Q: The target is a PadR family transcriptional regulator from Bacillota, or possibly one domain of it: MGGKSRGPLTEPMFYVLMSFLKRDMCGTEITEFVERRTGGRVRLGPGTLYTLLGKFQDEKLIEETEVDGRKRTYHLTSKGRSVYQEELDRLRQCVQDADEEELP

The starting design is an 89-residue minibinder: SAKLTKEEYQEFMDFFKKLQEEFPVLKEFDPEEFGITGPEQIEFFLNVLKMFLRDTDEISDKDFKKAMKKINKYKAKVQKLMKKKKLLQ

Where do they meet?

A: The binder's third helix lies against a helical stretch of the target, from Pro46 to Asp58. The binder's following loop and fourth helix meet a positively charged target loop of Arg70, Lys71 and Arg72, while target strands present Glu64 and Tyr74. All structures and outcomes here are computed from models of the interface, and none is measured.

Q: With the starting design as the current lead, what does the binder mutation F29R do?

A: It is computed to be strongly unfavorable. Phe29, in a binder loop, rests against the target's Gly47, whose lack of a side chain lets a ring approach closely. A flexible, charged arginine may suit that surface poorly, but the candidate cannot be placed reliably, so its contacts are unknown.

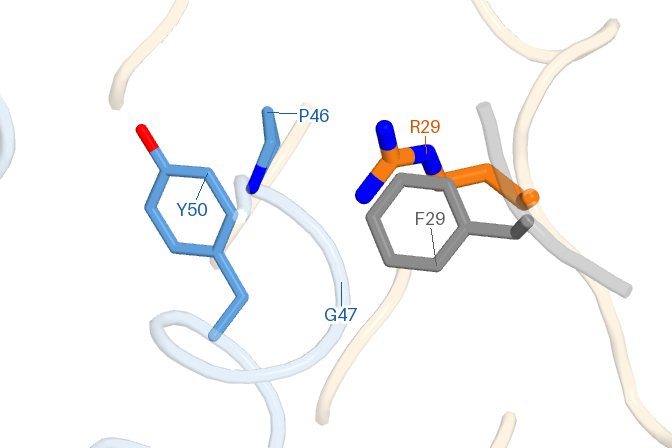
F29R is shown with target Pro46, Gly47 and Tyr50, the old side chain in gray, the new in orange and the target residues in blue. In every panel, a dashed line is a polar contact in that particular model; the text counts only contacts that most of the models share.

Q: What about F52N, in the third helix?

A: This candidate is inferior by the score. Binder Phe52 contacts target Pro46 and Tyr50, whereas asparagine reaches only Tyr50. Binder Phe29 picks up contact with Pro46, but binder Asp55 loses its hydrogen bond to target Tyr74. The small amide probably covers this nonpolar patch less well.

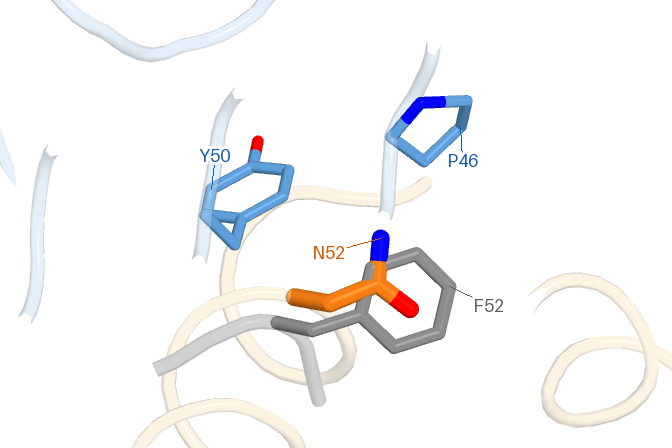
F52N is shown beside target Pro46 and Tyr50.

Q: How does V48H fare?

A: It is far inferior by the score. Val48, on the binder's third helix, sits against target Tyr50 and Thr51. A larger, more polar histidine may not fit there, though the prediction gives no dependable arrangement to confirm that.

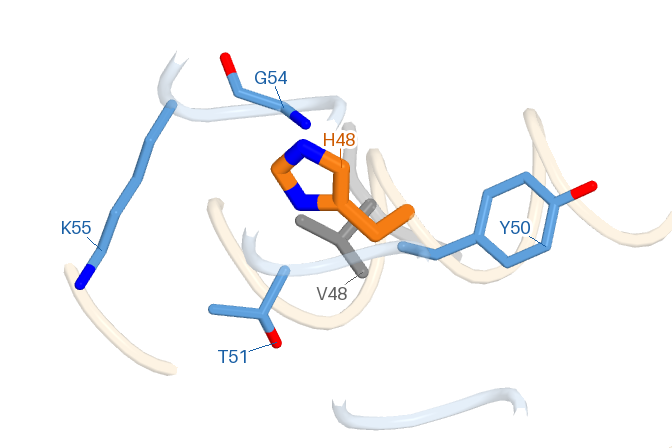
V48H appears with target Tyr50, Thr51, Gly54 and Lys55.

Q: And D61G, in the fourth helix?

A: The score is essentially unchanged, so the starting design stays. Binder Asp61 forms a salt bridge with target Arg70, which glycine hardly reaches, and the hydrogen bond from binder Asp55 to target Tyr74 also goes. The bridge appears dispensable, perhaps because water competes well for both charges.

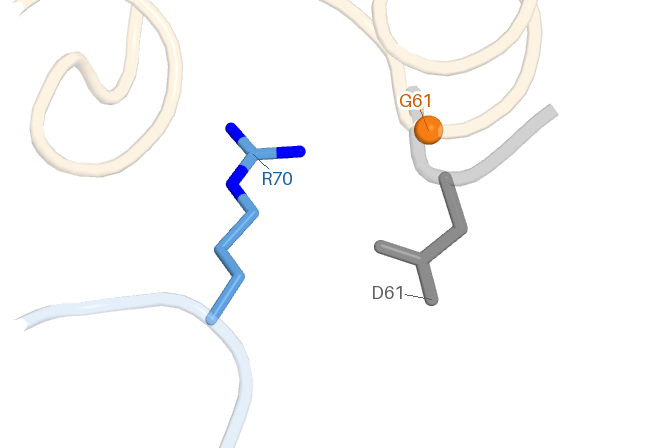
D61G is shown near target Arg70.

Q: What happens with L87A?

A: The mutation is computed to be favorable, and this candidate becomes the current lead. Position 87 lies late in the binder's fourth helix, where neither leucine nor alanine keeps consistent contact with the target. The contacts do not explain the gain.

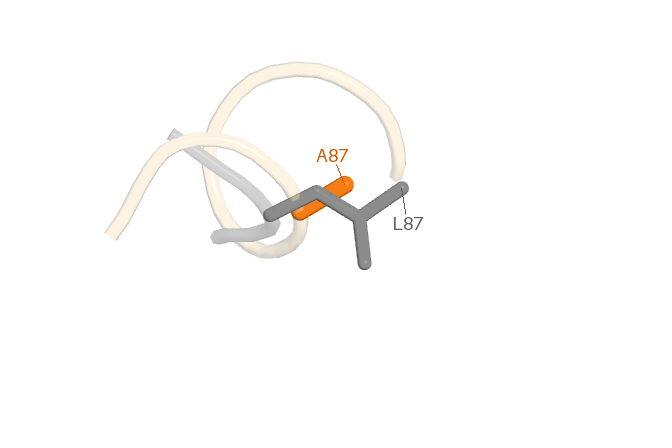
L87A is shown with no target residue near enough to draw.

Q: What does T56W do on top of that?

A: It is superior by the score, making T56W/L87A the current lead. In the binder's loop, Thr56 makes a backbone hydrogen bond to target Arg70, while tryptophan only grazes that residue. However, binder Arg54 gains contact with Arg70 and a hydrogen bond to target Tyr74, and binder Asp57 settles against target Lys71. The benefit may come indirectly, through these neighbors.

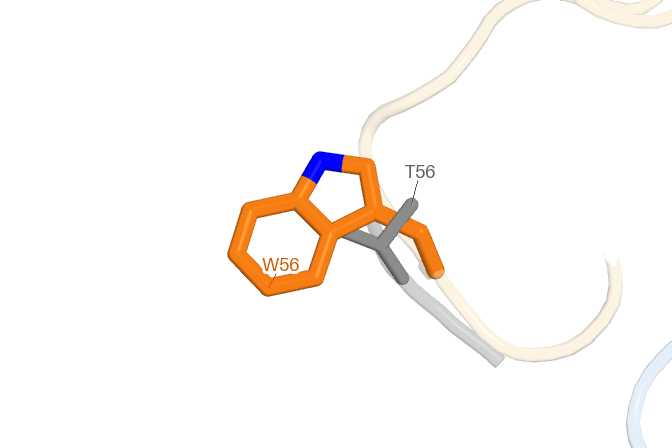
T56W is shown with no target residue within drawing range.

Q: How does F52Y compare?

A: It is computed to be unfavorable. Tyrosine keeps the phenylalanine's contacts with target Pro46 and Tyr50, though binder Asp57 loses its packing against target Lys71. Together with the asparagine result, this suggests that the position prefers a wholly nonpolar side chain.

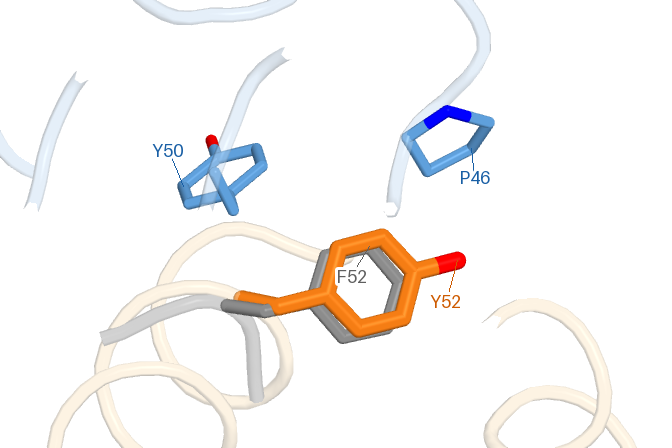
F52Y appears alongside target Pro46 and Tyr50.

Q: What about F34V?

A: This candidate is far superior by the score, and the current lead becomes F34V/T56W/L87A. Phe34, in a binder loop, leans on target Thr51, which the smaller valine scarcely brushes. The ring may have crowded the interface, but no new contact accounts for so large a gain.

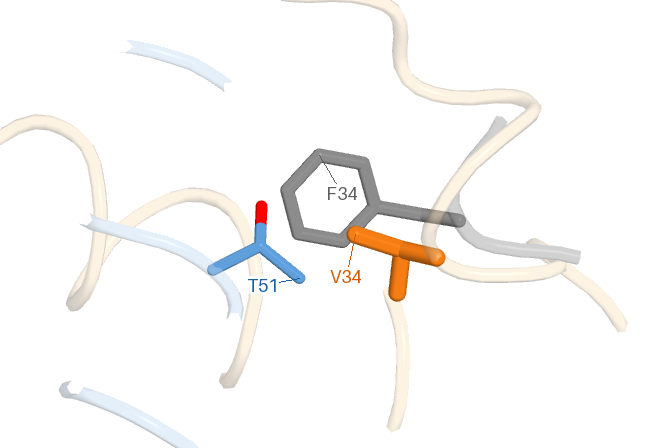
F34V is shown next to target Thr51.

Q: What is the effect of D55E?

A: By the score, it is inferior. Asp55, on the binder's third helix, hydrogen bonds to the target's Tyr50, Tyr74 and Arg72 backbone. Glutamate keeps the tyrosine bonds and lies against Arg72 but loses the backbone bond, and binder Arg54 loses its own bond to Tyr74. With the charge unchanged, the extra length is the likely problem.

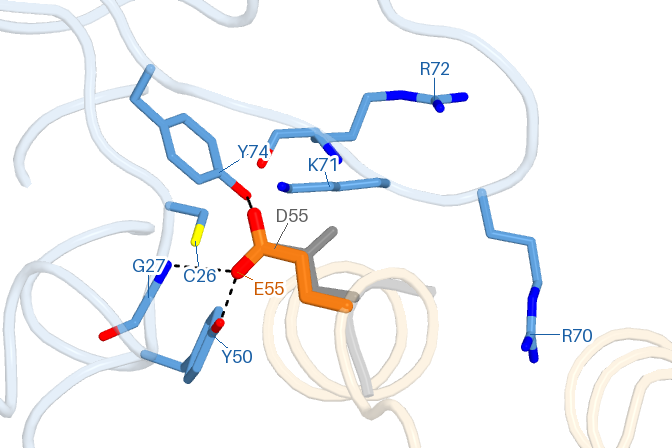
D55E is shown among target residues including Tyr50, Arg72 and Tyr74.

Q: And R54W, one position earlier?

A: That is computed to be highly unfavorable. In the current lead, binder Arg54 forms a salt bridge with target Glu64, hydrogen bonds to target Tyr74 and lies along target Arg70 and Arg72. Tryptophan retains only the packing against the arginines. Losing the polar interactions apparently outweighs any relief from having a positive charge close to Arg72.

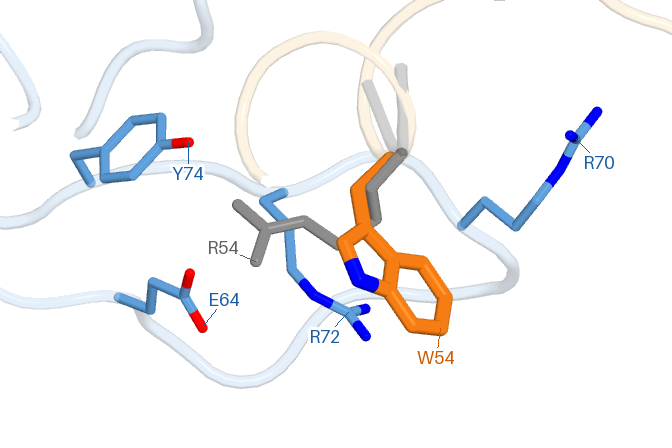
R54W appears with target Glu64, Arg70, Arg72 and Tyr74.

Q: What comes of E28Y, in the second helix?

A: It is computed to be about neutral and is not carried forward. Glutamate and tyrosine both touch target Pro46, while binder Phe29 loses its contact with that proline in this candidate. The new ring may simply redistribute the packing.

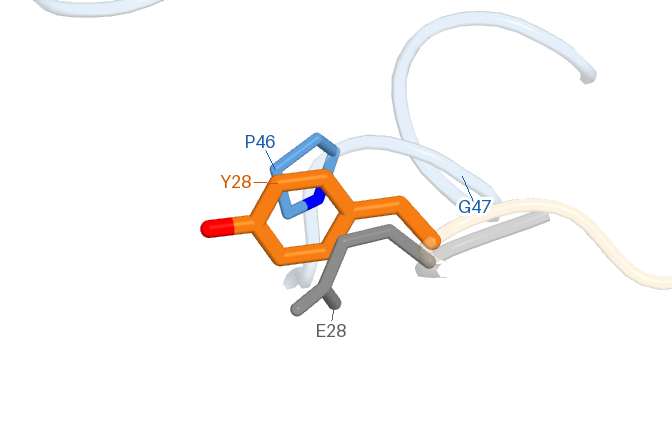
E28Y is shown beside target Pro46 and Gly47.

Q: How does M51I do?

A: It is much inferior by the score. From the binder's third helix, Met51 reaches target Tyr50, Leu53, Gly54 and Tyr74. Isoleucine keeps only Tyr50, and binder Phe29 slips off target Pro46. Being hydrophobic seems insufficient here, as the shorter, branched side chain lacks methionine's reach and flexibility.

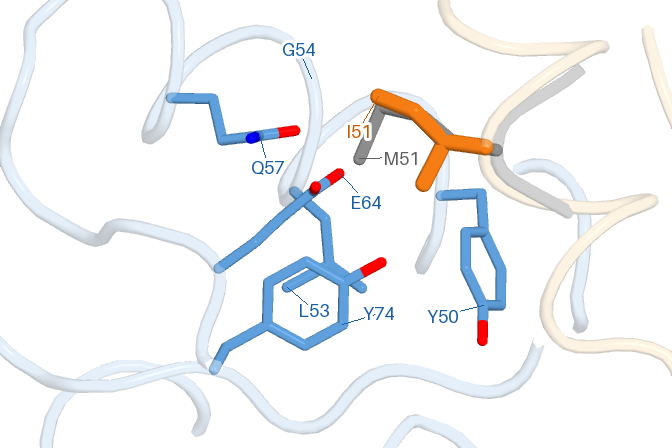
M51I is shown with target residues including Tyr50, Leu53, Gly54 and Tyr74.

Q: What does R54Y give?

A: The mutation is computed to be unfavorable. Tyrosine still lies against target Arg70 and Arg72, but it replaces neither the arginine's salt bridge to target Glu64 nor its hydrogen bond to target Tyr74. Binder Asp55 also loses its bond to Tyr74. As with tryptophan, an aromatic ring appears to supply only the packing.

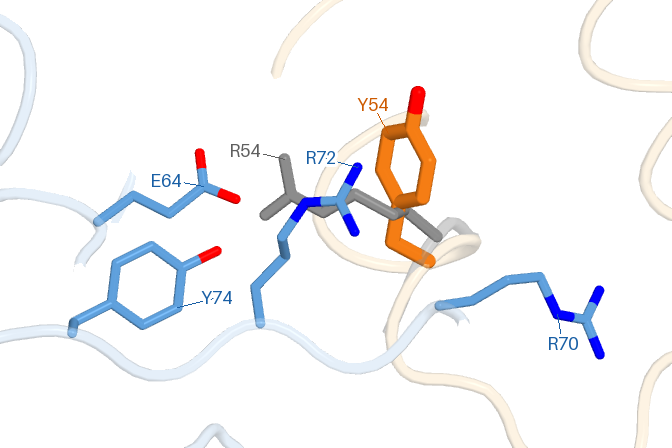
R54Y is drawn with target Glu64, Arg70, Arg72 and Tyr74.

Q: And M51N?

A: By the score, this candidate is far inferior. Of the methionine's target partners, asparagine touches only Tyr50. Binder Phe29 also loses contact with that tyrosine, and binder Arg54 loses its links to target Glu64 and Tyr74. Since polar and nonpolar replacements both fare badly, methionine's length and shape probably matter.

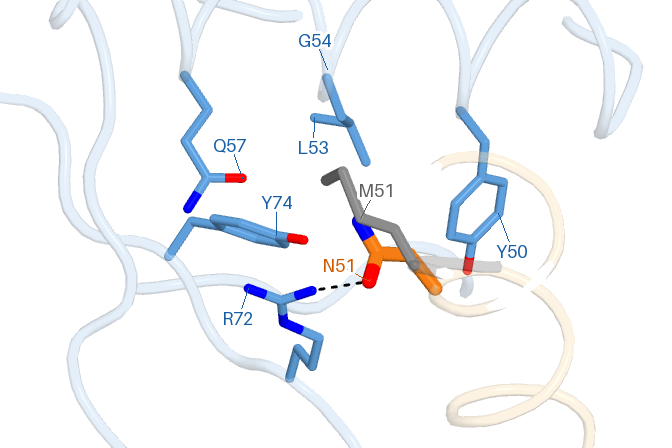
M51N appears amid target residues including Tyr50, Leu53, Gly54 and Tyr74.

Q: Where does F44Y stand?

A: It is inferior to the current lead by the score. Phe44, on the binder's third helix, covers target Gly54, Lys55 and Asp58. Tyrosine keeps those contacts and adds hydrogen bonds to the target backbone at Thr51 and Lys55, so the contacts alone do not explain the decline. Removing the hydroxyl from water may cost more than the new bonds return.

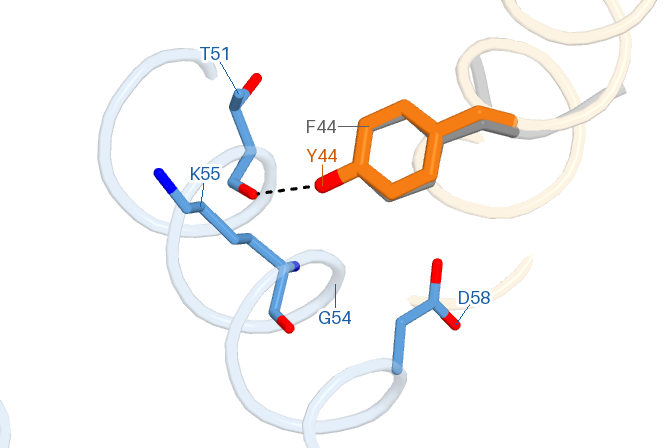
F44Y is shown against target Thr51, Gly54, Lys55 and Asp58.

Q: What about the charge reversal R54D?

A: It is computed to be unfavorable. Aspartate forms a salt bridge with target Arg72, which binder Met51 now touches too, but the arginine's links to target Glu64, Arg70 and Tyr74 disappear. The binder also loses Asp55's hydrogen bond to Tyr74, along with Ile59's backbone hydrogen bond and Asp61's salt bridge to Arg70. Matching the nearby charge seems to come at the expense of the wider network.

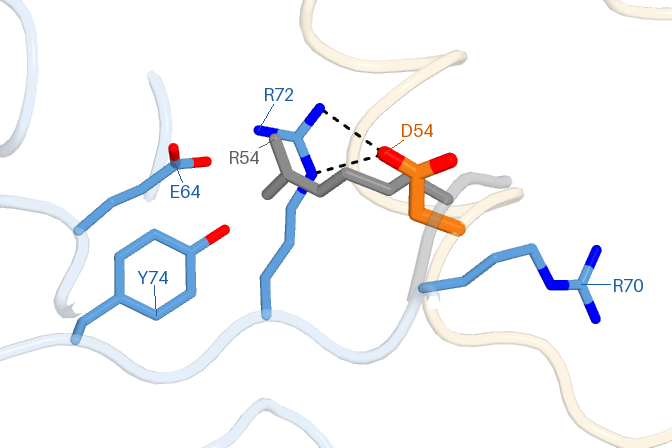
R54D is shown near target Glu64, Arg70, Arg72 and Tyr74.

Q: How does D55Q turn out?

A: It is computed to be strongly unfavorable. Glutamine preserves the aspartate's hydrogen bonds to target Tyr50 and the Arg72 backbone but drops the one to target Tyr74. Binder Arg54 also loses its bond to Tyr74 and its contact with target Arg70. Glutamine adds length, as glutamate does, and also removes a negative charge beside a positive loop, which may explain the larger penalty.

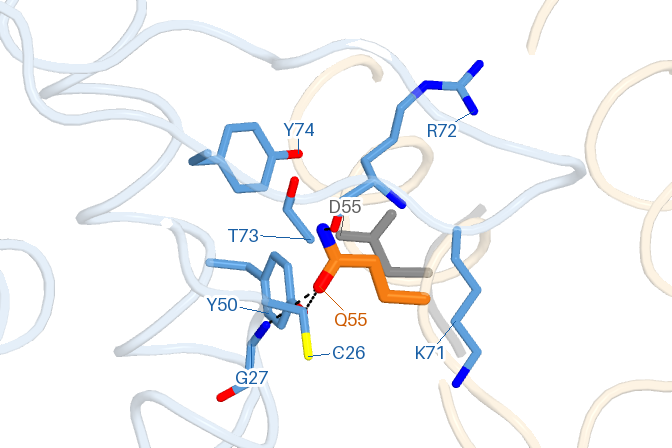
D55Q is drawn with target residues including Tyr50, Arg72 and Tyr74.

Q: Which design is best overall?

A: F34V/T56W/L87A is far superior to the start by the score, and its interface is predicted with confidence.

Its sequence is: SAKLTKEEYQEFMDFFKKLQEEFPVLKEFDPEEVGITGPEQIEFFLNVLKMFLRDWDEISDKDFKKAMKKINKYKAKVQKLMKKKKALQ

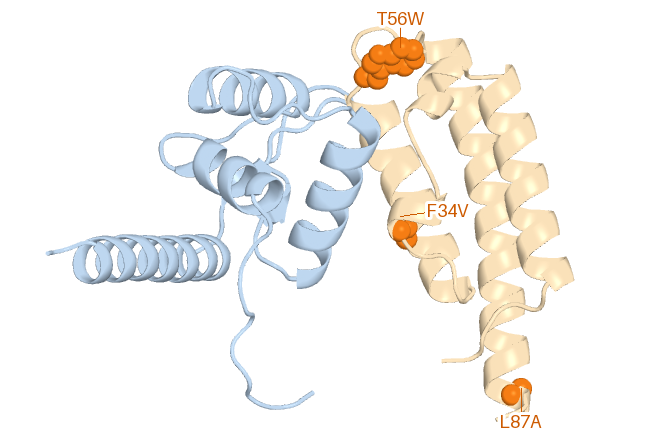
The whole final complex shows the target in pale blue, the binder in pale orange and the side chains of F34V/T56W/L87A as orange spheres.

Q: What does this target want from a binder?

A: The predictions favor a nonpolar face against the target helix, with phenylalanine at binder positions 29, 44 and 52, a compact valine at 48 and a long, flexible methionine at 51. Beside that face, they favor binder Arg54 reaching target Glu64 and Tyr74, and a short, negative binder Asp55 bonding to target Tyr50, Tyr74 and the Arg72 backbone.

They also prefer Val34, Trp56 and Ala87 in the binder, although these make little or no direct contact, and they tolerate tyrosine at 28 and glycine at 61. They disfavor adding polar groups to the nonpolar face, even a hydroxyl, as well as shortening the side chain at 51, lengthening it at 55, or placing an aromatic or acidic residue at 54.